The target is a protein of peptidase inhibitor family I36 from Kribbella, and the sequence used here may be a single domain of it. Its binding site consists mainly of strands and adjoining loops, with a little helix, and mixes hydrophobic and charged side chains. The binder is a nanobody, numbered sequentially along its chain rather than by an antibody scheme. All structures and binding outcomes described here are computed, and none is measured.

Target sequence: MQLIRTLAVTAAVGSVVAGLGTIPAQAATGYARCPANRFCVFTGTNGSGVMAYFNDANDPNLGDTSGPRGMNNNIESIWNRRGDEWGLYNDANYKGGLTLILAGAKGNIEARYRNLATSVQDLRA

Starting nanobody: QVQLVESGGGLVQAGGSLRLSCAASGLTFSTHVMGWFRQAPGKEREFVAAILRSGRTYYADSVKGRFTISRDNSKNTQYLQMNSLKPEDTAVYYCAASESTGFFSRGSIDYWGQGTQVTVSS

The two are predicted to dock like this:
Amino acid sequence: MQLIRTLAVTAAVGSVVAGLGTIPAQAATGYARCPANRFCVFTGTNGSGVMAYFNDANDPNLGDTSGPRGMNNNIESIWNRRGDEWGLYNDANYKGGLTLILAGAKGNIEARYRNLATSVQDLRA
Amino acid sequence: QVQLVESGGGLVQAGGSLRLSCAASGLTFSTHVMGWFRQAPGKEREFVAAILRSGRTYYADSVKGRFTISRDNSKNTQYLQMNSLKPEDTAVYYCAASESTGFFSRGSIDYWGQGTQVTVSS
């Protein structure tokens, strides 16, 4: 295996090469993981951490066993690749404080409001 | 300098209606997301309604179907029509404006009005 120079490269990937000290193939990281036409949420800033996404289904409780796992009170950044607005709500069932995510929006939730979202709603109508 | 001035608050019985106004100077609605937040005693200021530059409107679930946000660009004024008022709607209501940044939330607001009290008696 040829050693590849790894200067300033993030190697947190979903691929693992078994065996001796090898440089694994890199998977997409950060925001690039977000598919077209999806609303993506991330547990870290700048599209880092665990990603989940939605297309046209709401999640009335991110903390239950239906919908994406690990997102309740853990969302720090978003990329809305859909053409509609989305709501992040601090309480279950679309209650509590609302962060309105505009169509096309990409970036970090303001620091004081990170890790508070408990429900997610497509606001198309 | 930007000013947002709310008016139209007051005391009303449950089931009644009020119409809030927010007159703006120093900004135009074509370049800002406009909205309303409210703060009940002992609670954090919370989102109520927004109107985007496109004219699309959004509401907190607790007010959806009862409140209507609108604007009159020629008067540089936005309105909140509040119908079927409940004691839980008692709060200071704040006019809010944000330069569109992709988010509209308490922390993204660039300009606040001074607030108008709404009290709903049971």
């Amino acid at each position: 295996m040829q050693l590849i120079r790894t200067l300033a490269v993030t190697a947190a990937v979903g691929s693992v090469v078994a065996g001796l000290g090898t440089i694994p193939a890199q998977a997409a990281t950060g925001y690039a993981r977000c598919p077209a036409n999806r609303f993506c949420v991330f547990t870290g800033t700048n599209g880092s951490g665990v990603m989940a996404y939605f297309n046209d289904a709401n999640d009335p409780n991110l903390g239950d066993t239906s919908g994406p796992r690990g997102m309740n009170n853990n969302i720090e950044s978003i990329w809305n690749r859909r053409g509609d607005e989305w709501g992040l709500y601090n309480d279950a069932n679309y209650k509590g404080g609302l962060t309105l995510i505009l169509a096309g929006a990409k970036g970090n939730i303001e620091a004081r409001y990170r890790n508070l979202a408990t429900s997610v709603q497509d606001l198309r109508a | 300098q930007v000013q947002l001035v709310e008016s139209g608050g007051g005391l009303v019985q449950a089931g009644g209606s009020l119409r809030l106004s927010c007159a703006a100077s120093g900004l135009t609605f074509s370049t800002h997301v406009m909205g309303w937040f409210r703060q009940a005693p002992g609670k954090e200021r919370e989102f109520v309604a927004a109107i985007l530059r496109s004219g699309r409107t959004y509401y907190a679930d607790s007010v959806k179907g009862r409140f209507t946000i609108s604007r009159d660009n020629s008067k540089n004024t936005q309105y909140l029509q509040m119908n079927s008022l409940k004691p839980e709607d008692t709060a200071v209501y704040y006019c809010a404006a944000s330069e569109s940044t992709g988010f509209f939330s308490r922390g993204s607001i660039d300009y606040w009005g001074q607030g108008t009290q709404v009290t709903v008696s049971s």

## Variant 1: Gly107 to Ala

Binder Gly107, in CDR3, only grazes the target's Glu110 and Tyr113. Its replacement by Ala is modeled as leaving binding essentially unaffected. The new methyl group rests against Glu110, while framework contacts with the target's Leu98 and Lys95 disappear. These changes may offset one another, and Gly107 stays.

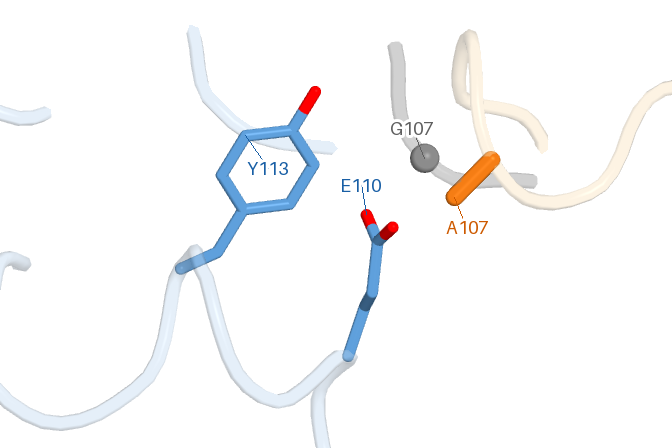
Gly107 to Ala beside Glu110 and Tyr113, with the old residue in gray, the new one in orange and target residues in blue. Throughout, dashed lines are the polar contacts of just the one model drawn; a bond that most other predictions lack is treated as absent in the text.

## Variant 2: Phe104 to Leu

In CDR3, binder Phe104 packs against the target's Leu100, and their backbones share a hydrogen bond. With Leu in its place, the binder's hold is predicted to loosen. No reliable bound structure emerges, so the cause is uncertain, but the smaller, branched side chain may cover Leu100 less well than a ring. Phe104 is kept.

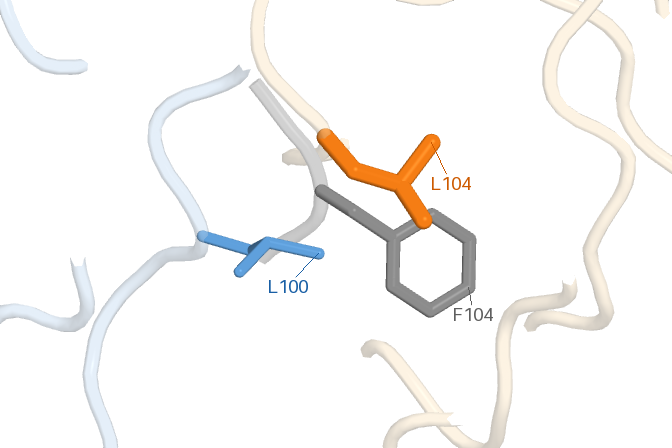
Phe104 to Leu, shown with target Leu100.

## Variant 3: Ser105 to Asn

The next CDR3 residue, Ser105, lies against the target's Thr99. Scoring the edit to Asn suggests better binding. Asn105 keeps that contact, adds a hydrogen bond to Thr99 and reaches target Tyr113. The longer amide side chain probably suits these two hydroxyl-bearing residues, and this variant becomes the best design so far.

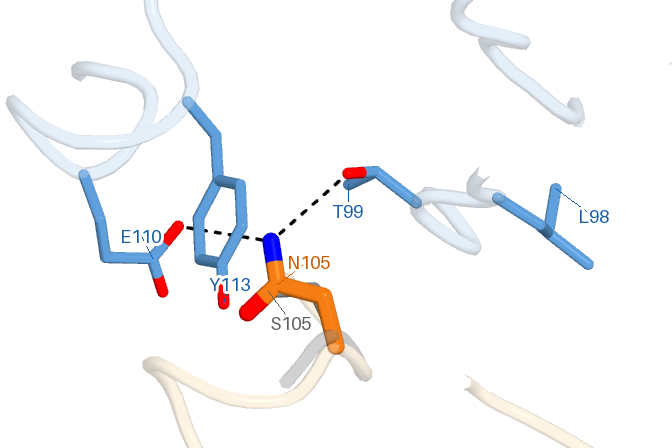
Ser105 to Asn among target Leu98, Thr99, Glu110 and Tyr113.

## Variant 4: Tyr58 to Asp

Binder Tyr58, in CDR2, hydrogen-bonds to the target's Glu85 and packs against Glu85, Leu100 and Leu123. According to the structural model, Asp here greatly decreases binding. The complex cannot be modeled with confidence. Asp plausibly fails both by removing the ring that covers the leucines and by bringing negative charge toward Glu85. The edit is dropped.

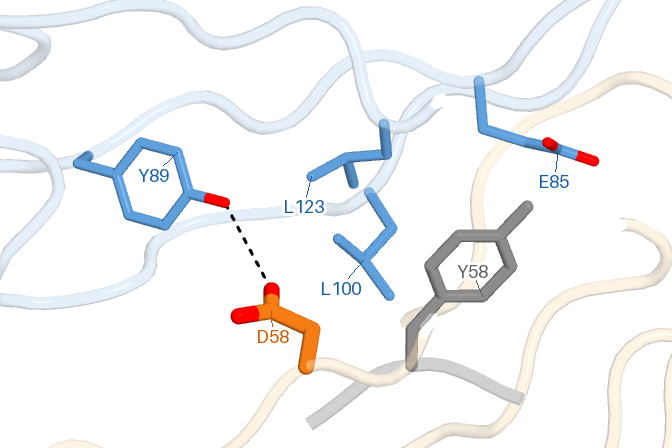
Tyr58 to Asp, with target Glu85, Tyr89, Leu100 and Leu123.

## Variant 5: Leu52 to Tyr

Also in CDR2, Leu52 sits against the target's Glu85 and Leu102. If the binder is given Tyr here, it is expected to bind far worse. There is no dependable pose to inspect, although a bulky, rigid ring may not fit the space that Leu occupies. Leu52 remains.

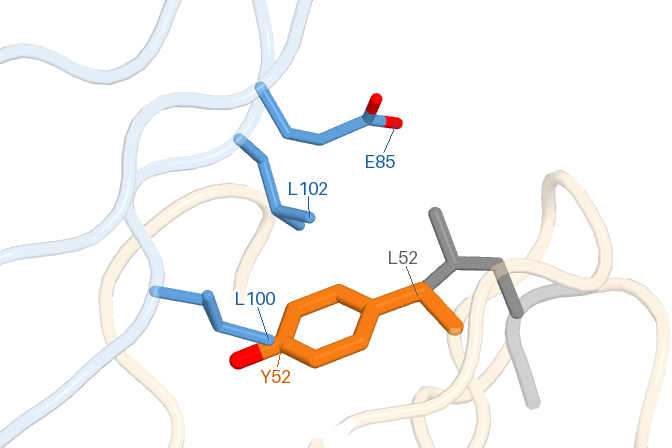
Leu52 to Tyr near target Glu85, Leu100 and Leu102.

## Variant 6: Arg106 to Glu

Binder Arg106, in CDR3, hydrogen-bonds to the target's Tyr113 and presses against both Tyr113 and the similarly charged Arg112. The edit modeled here is Arg106 to Glu, and it appears to enhance binding greatly. Glu106 makes only glancing contact with either residue. The benefit therefore seems to come from relieving repulsion between two positive charges, which outweighs the lost hydrogen bond. Glu106 joins Asn105 in the best design so far.

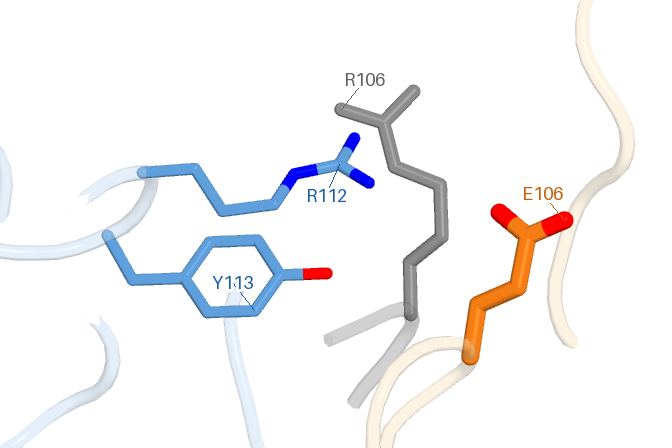
Arg106 to Glu, with target Arg112 and Tyr113.

## Variant 7: Tyr58 to Trp

Binder Tyr58 still bonds to the target's Glu85 and covers Leu100 and Leu123. Provided Trp takes its place, the binder's hold is predicted to tighten. Trp58 retains both leucines, exchanges the Glu85 hydrogen bond for one to Tyr89, and also packs against Tyr89, Gly97 and Thr99. The larger ring system probably fills this surface more completely.

The rest of the interface adjusts. Binder Ser54 now bonds to Glu85, Arg56 meets target Asp84, and Leu52 shifts from Leu102 to Leu100. Binder Asp61 loses its salt bridge to Lys95, and Phe103 loses contact with the target's Gly107. Trp58 is carried forward with Asn105 and Glu106.

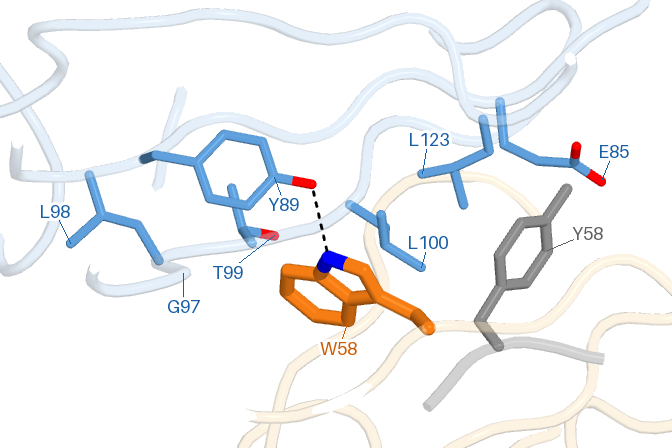
Tyr58 to Trp, surrounded by target Glu85, Tyr89, Gly97, Thr99, Leu100 and Leu123.

## Variant 8: Gly107 to Asp

In the best design so far, binder Gly107 has no consistent contact with the target. Scoring Asp at this position suggests about the same binding. Both Asp107 and Glu106 form salt bridges with target Arg112, while binder Phe104 loses its packing against Leu100. Salt bridges at the edge of an interface may add little, or the lost packing may cancel them. The edit is not adopted.

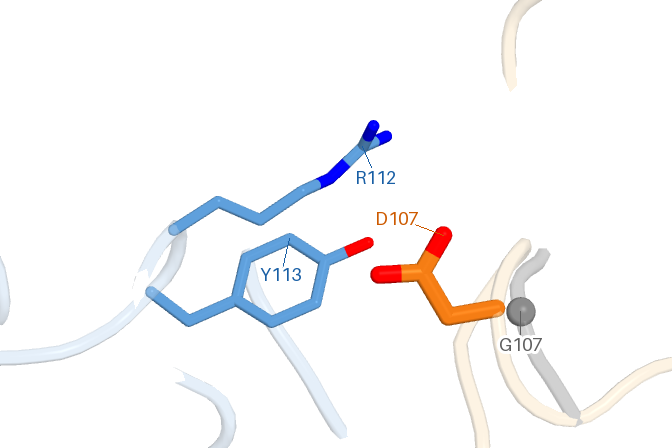
Gly107 to Asp, with target Arg112 and Tyr113.

## Variant 9: Gly102 to Arg

Binder Gly102, in CDR3, forms a backbone-to-backbone hydrogen bond with the target's Leu102. According to the structural model, Arg here leaves binding largely unchanged. The backbone bond survives, and Arg102 also contacts target Ala105 and bonds to the backbone of Lys106. In CDR2, however, the Ser54 bond to Glu85, the Arg56 contact with Asp84 and the Trp58 packing against Tyr89 are lost. Gains and losses seem to balance, and Gly102 stays.

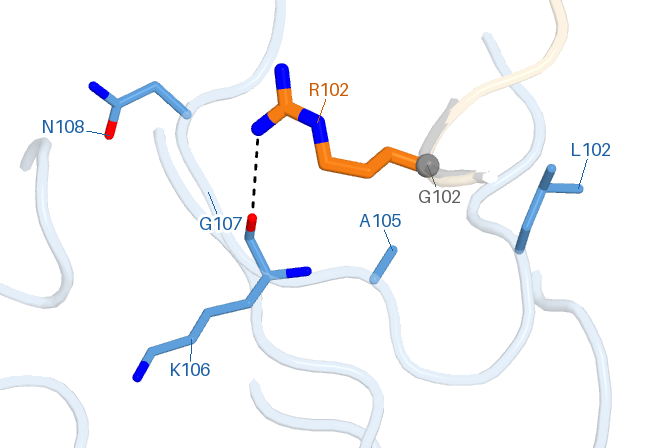
Gly102 to Arg near target Leu102, Ala105 and Lys106.

## Variant 10: Ser108 to Thr

Binder Ser108, further along CDR3, makes no lasting contact with the target. If given Thr instead, the binder is expected to bind much as before. Thr108 merely brushes target Glu110, so its extra methyl group probably has little to act on. Ser108 is retained.

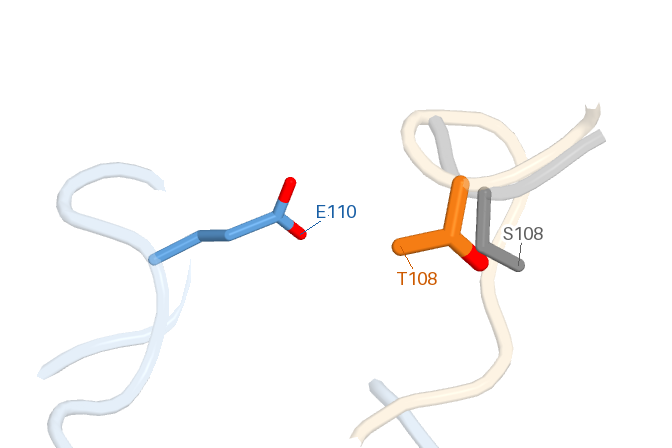
Ser108 to Thr beside target Glu110.

## Variant 11: Phe104 to Met

Binder Phe104 now has a backbone hydrogen bond to the target's Thr99, in addition to its backbone bond and packing with Leu100. Met is modeled in its place and appears to impair binding severely. The prediction settles on no trustworthy pose. Met is hydrophobic but flexible, and together with the earlier Leu result this hints that the flat, rigid ring matters. The edit is discarded.

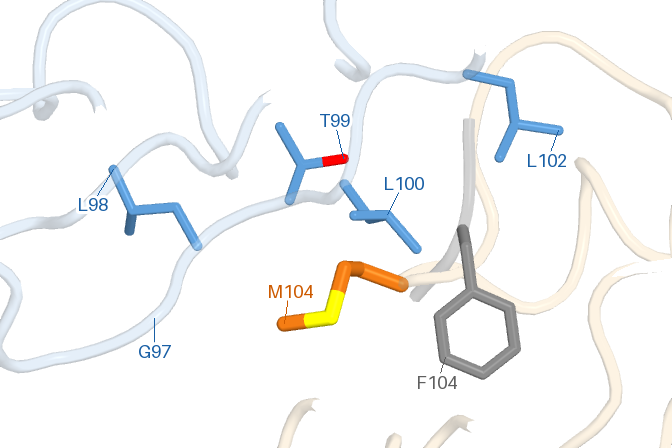
Phe104 to Met along target Gly97, Leu98, Thr99, Leu100 and Leu102.

## Variant 12: Trp58 to Asn

Binder Trp58 bonds to the target's Tyr89 and spans Tyr89, Gly97, Thr99, Leu100 and Leu123. With Asn substituted, the predicted hold loosens sharply. Asn58 reaches only Leu100, and the neighboring contacts of Ser54 with Glu85 and Arg56 with Asp84 disappear. Since neutral Asn and charged Asp both fare badly, the missing aromatic surface is probably the shared cause. Trp58 stays.

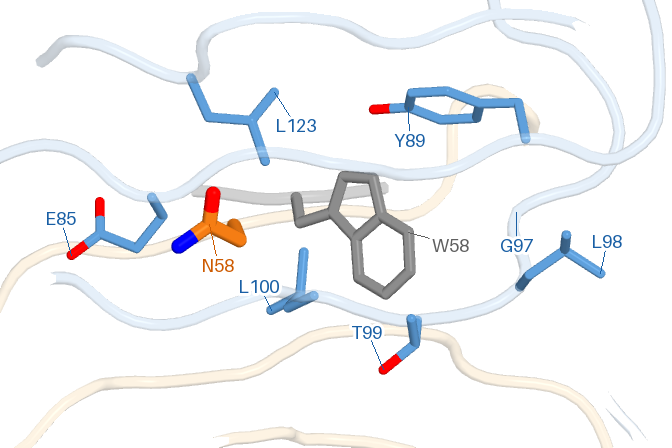
Trp58 to Asn, with target Glu85, Tyr89, Gly97, Thr99, Leu100 and Leu123.

## Variant 13: Ser54 to Tyr

Binder Ser54, in CDR2, hydrogen-bonds to the target's Glu85. Scoring the edit to Tyr suggests much poorer binding. Tyr54 finds no stable partner, and binder Arg56 loses both its salt bridge to Glu85 and its contact with Asp84. Other contacts rearrange, with binder Val33 meeting Leu102 and Asp61 moving from Lys95 to Gly96. The large ring probably cannot sit where Ser does and displaces CDR2 from the acidic loop. Ser54 is kept.

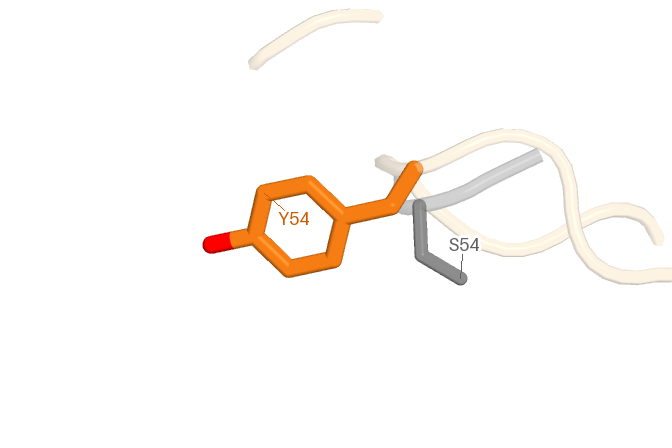
Ser54 to Tyr, with the old binder laid onto the new pose and no target residue near enough to be drawn.

## Variant 14: Phe104 to Leu

This edit is now tested alongside Trp58, Asn105 and Glu106, where binder Phe104 packs against target Leu100 and bonds through its backbone to Thr99 and Leu100. According to the structural model, Leu decreases binding greatly. Leu104 still touches Leu100, but both backbone bonds are gone, as are the links from binder Ser54 to Glu85, Arg56 to Asp84 and Asn105 to Glu110. The ring may therefore position the CDR3 backbone as well as supply hydrophobic contact. Phe104 remains.

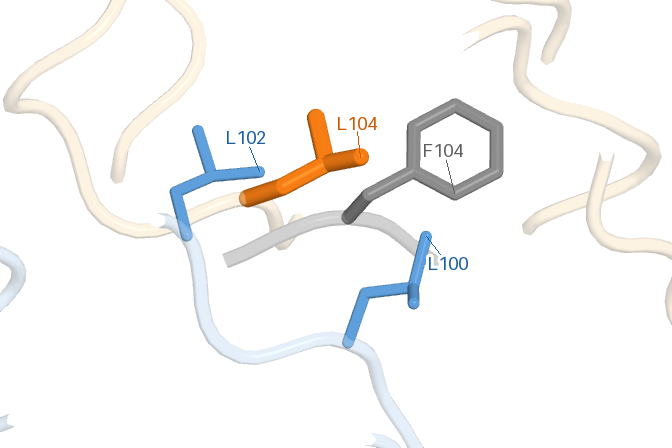
Phe104 to Leu, with target Leu100 and Leu102.

## Variant 15: Thr101 to Asn

Binder Thr101, in CDR3, lightly touches the target's Leu102, Ala103 and Ala105. If the binder is given Asn here, it is predicted to bind worse. Asn101 makes the same faint contacts, so they do not explain the result. Thr101 is retained.

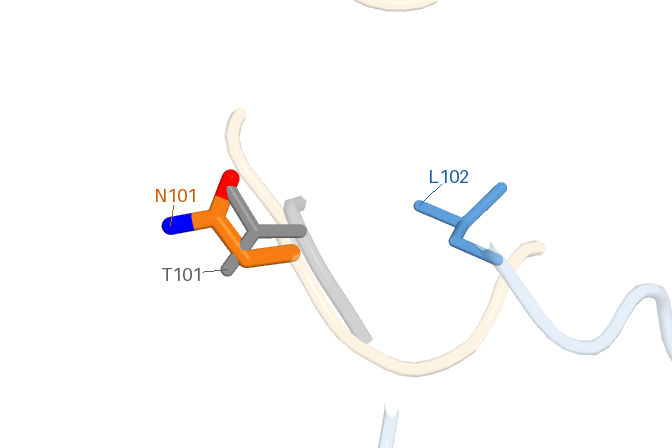
Thr101 to Asn beside target Leu102.

## The resulting design and the target's preferences

The best design overall is variant 7, which combines Ser105 to Asn, Arg106 to Glu and Tyr58 to Trp. It is predicted to bind far better than the starting nanobody, and its interface is modeled with confidence.

Final nanobody: QVQLVESGGGLVQAGGSLRLSCAASGLTFSTHVMGWFRQAPGKEREFVAAILRSGRTWYADSVKGRFTISRDNSKNTQYLQMNSLKPEDTAVYYCAASESTGFFNEGSIDYWGQGTQVTVSS

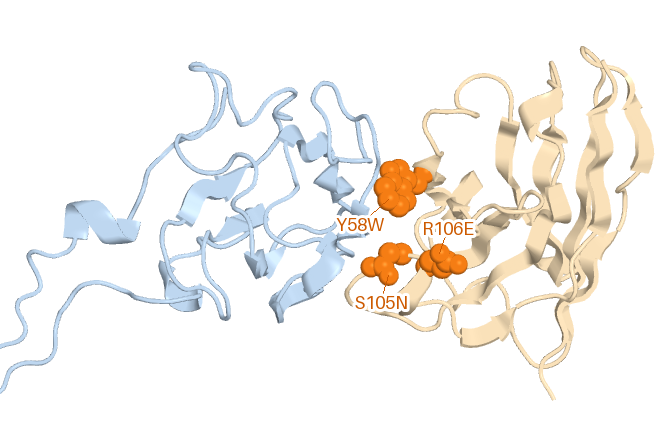
The whole final complex, with the target in pale blue, the binder in pale orange and the side chains that differ from the start as orange spheres.

The predictions favor aromatic side chains around target Leu100: a large ring at binder position 58, with Trp the best of those tried, and Phe at 104. Backbone hydrogen bonds from binder residues 102 and 104 hold CDR3 along the target segment from Thr99 to Leu102. Binder Phe103 packs against Ile78, Ile101 and Ile109, although no edit tests its contribution.

Around this core, the models favor Leu at binder position 52 and a small hydrogen-bonding residue at 54, beside the untested salt bridge from Arg56 to target Glu85. They prefer Asn at 105, which reaches target Thr99, Glu110 and Tyr113, and Glu over Arg at 106, near target Arg112. The edits tried at binder positions 102, 107 and 108 bring no predicted gain, even when they add contacts.

The predictions argue against small polar residues at 58, Leu or Met at 104, bulky Tyr at 52 or 54, Asn in place of Thr101, and positive charge facing the target's Arg112.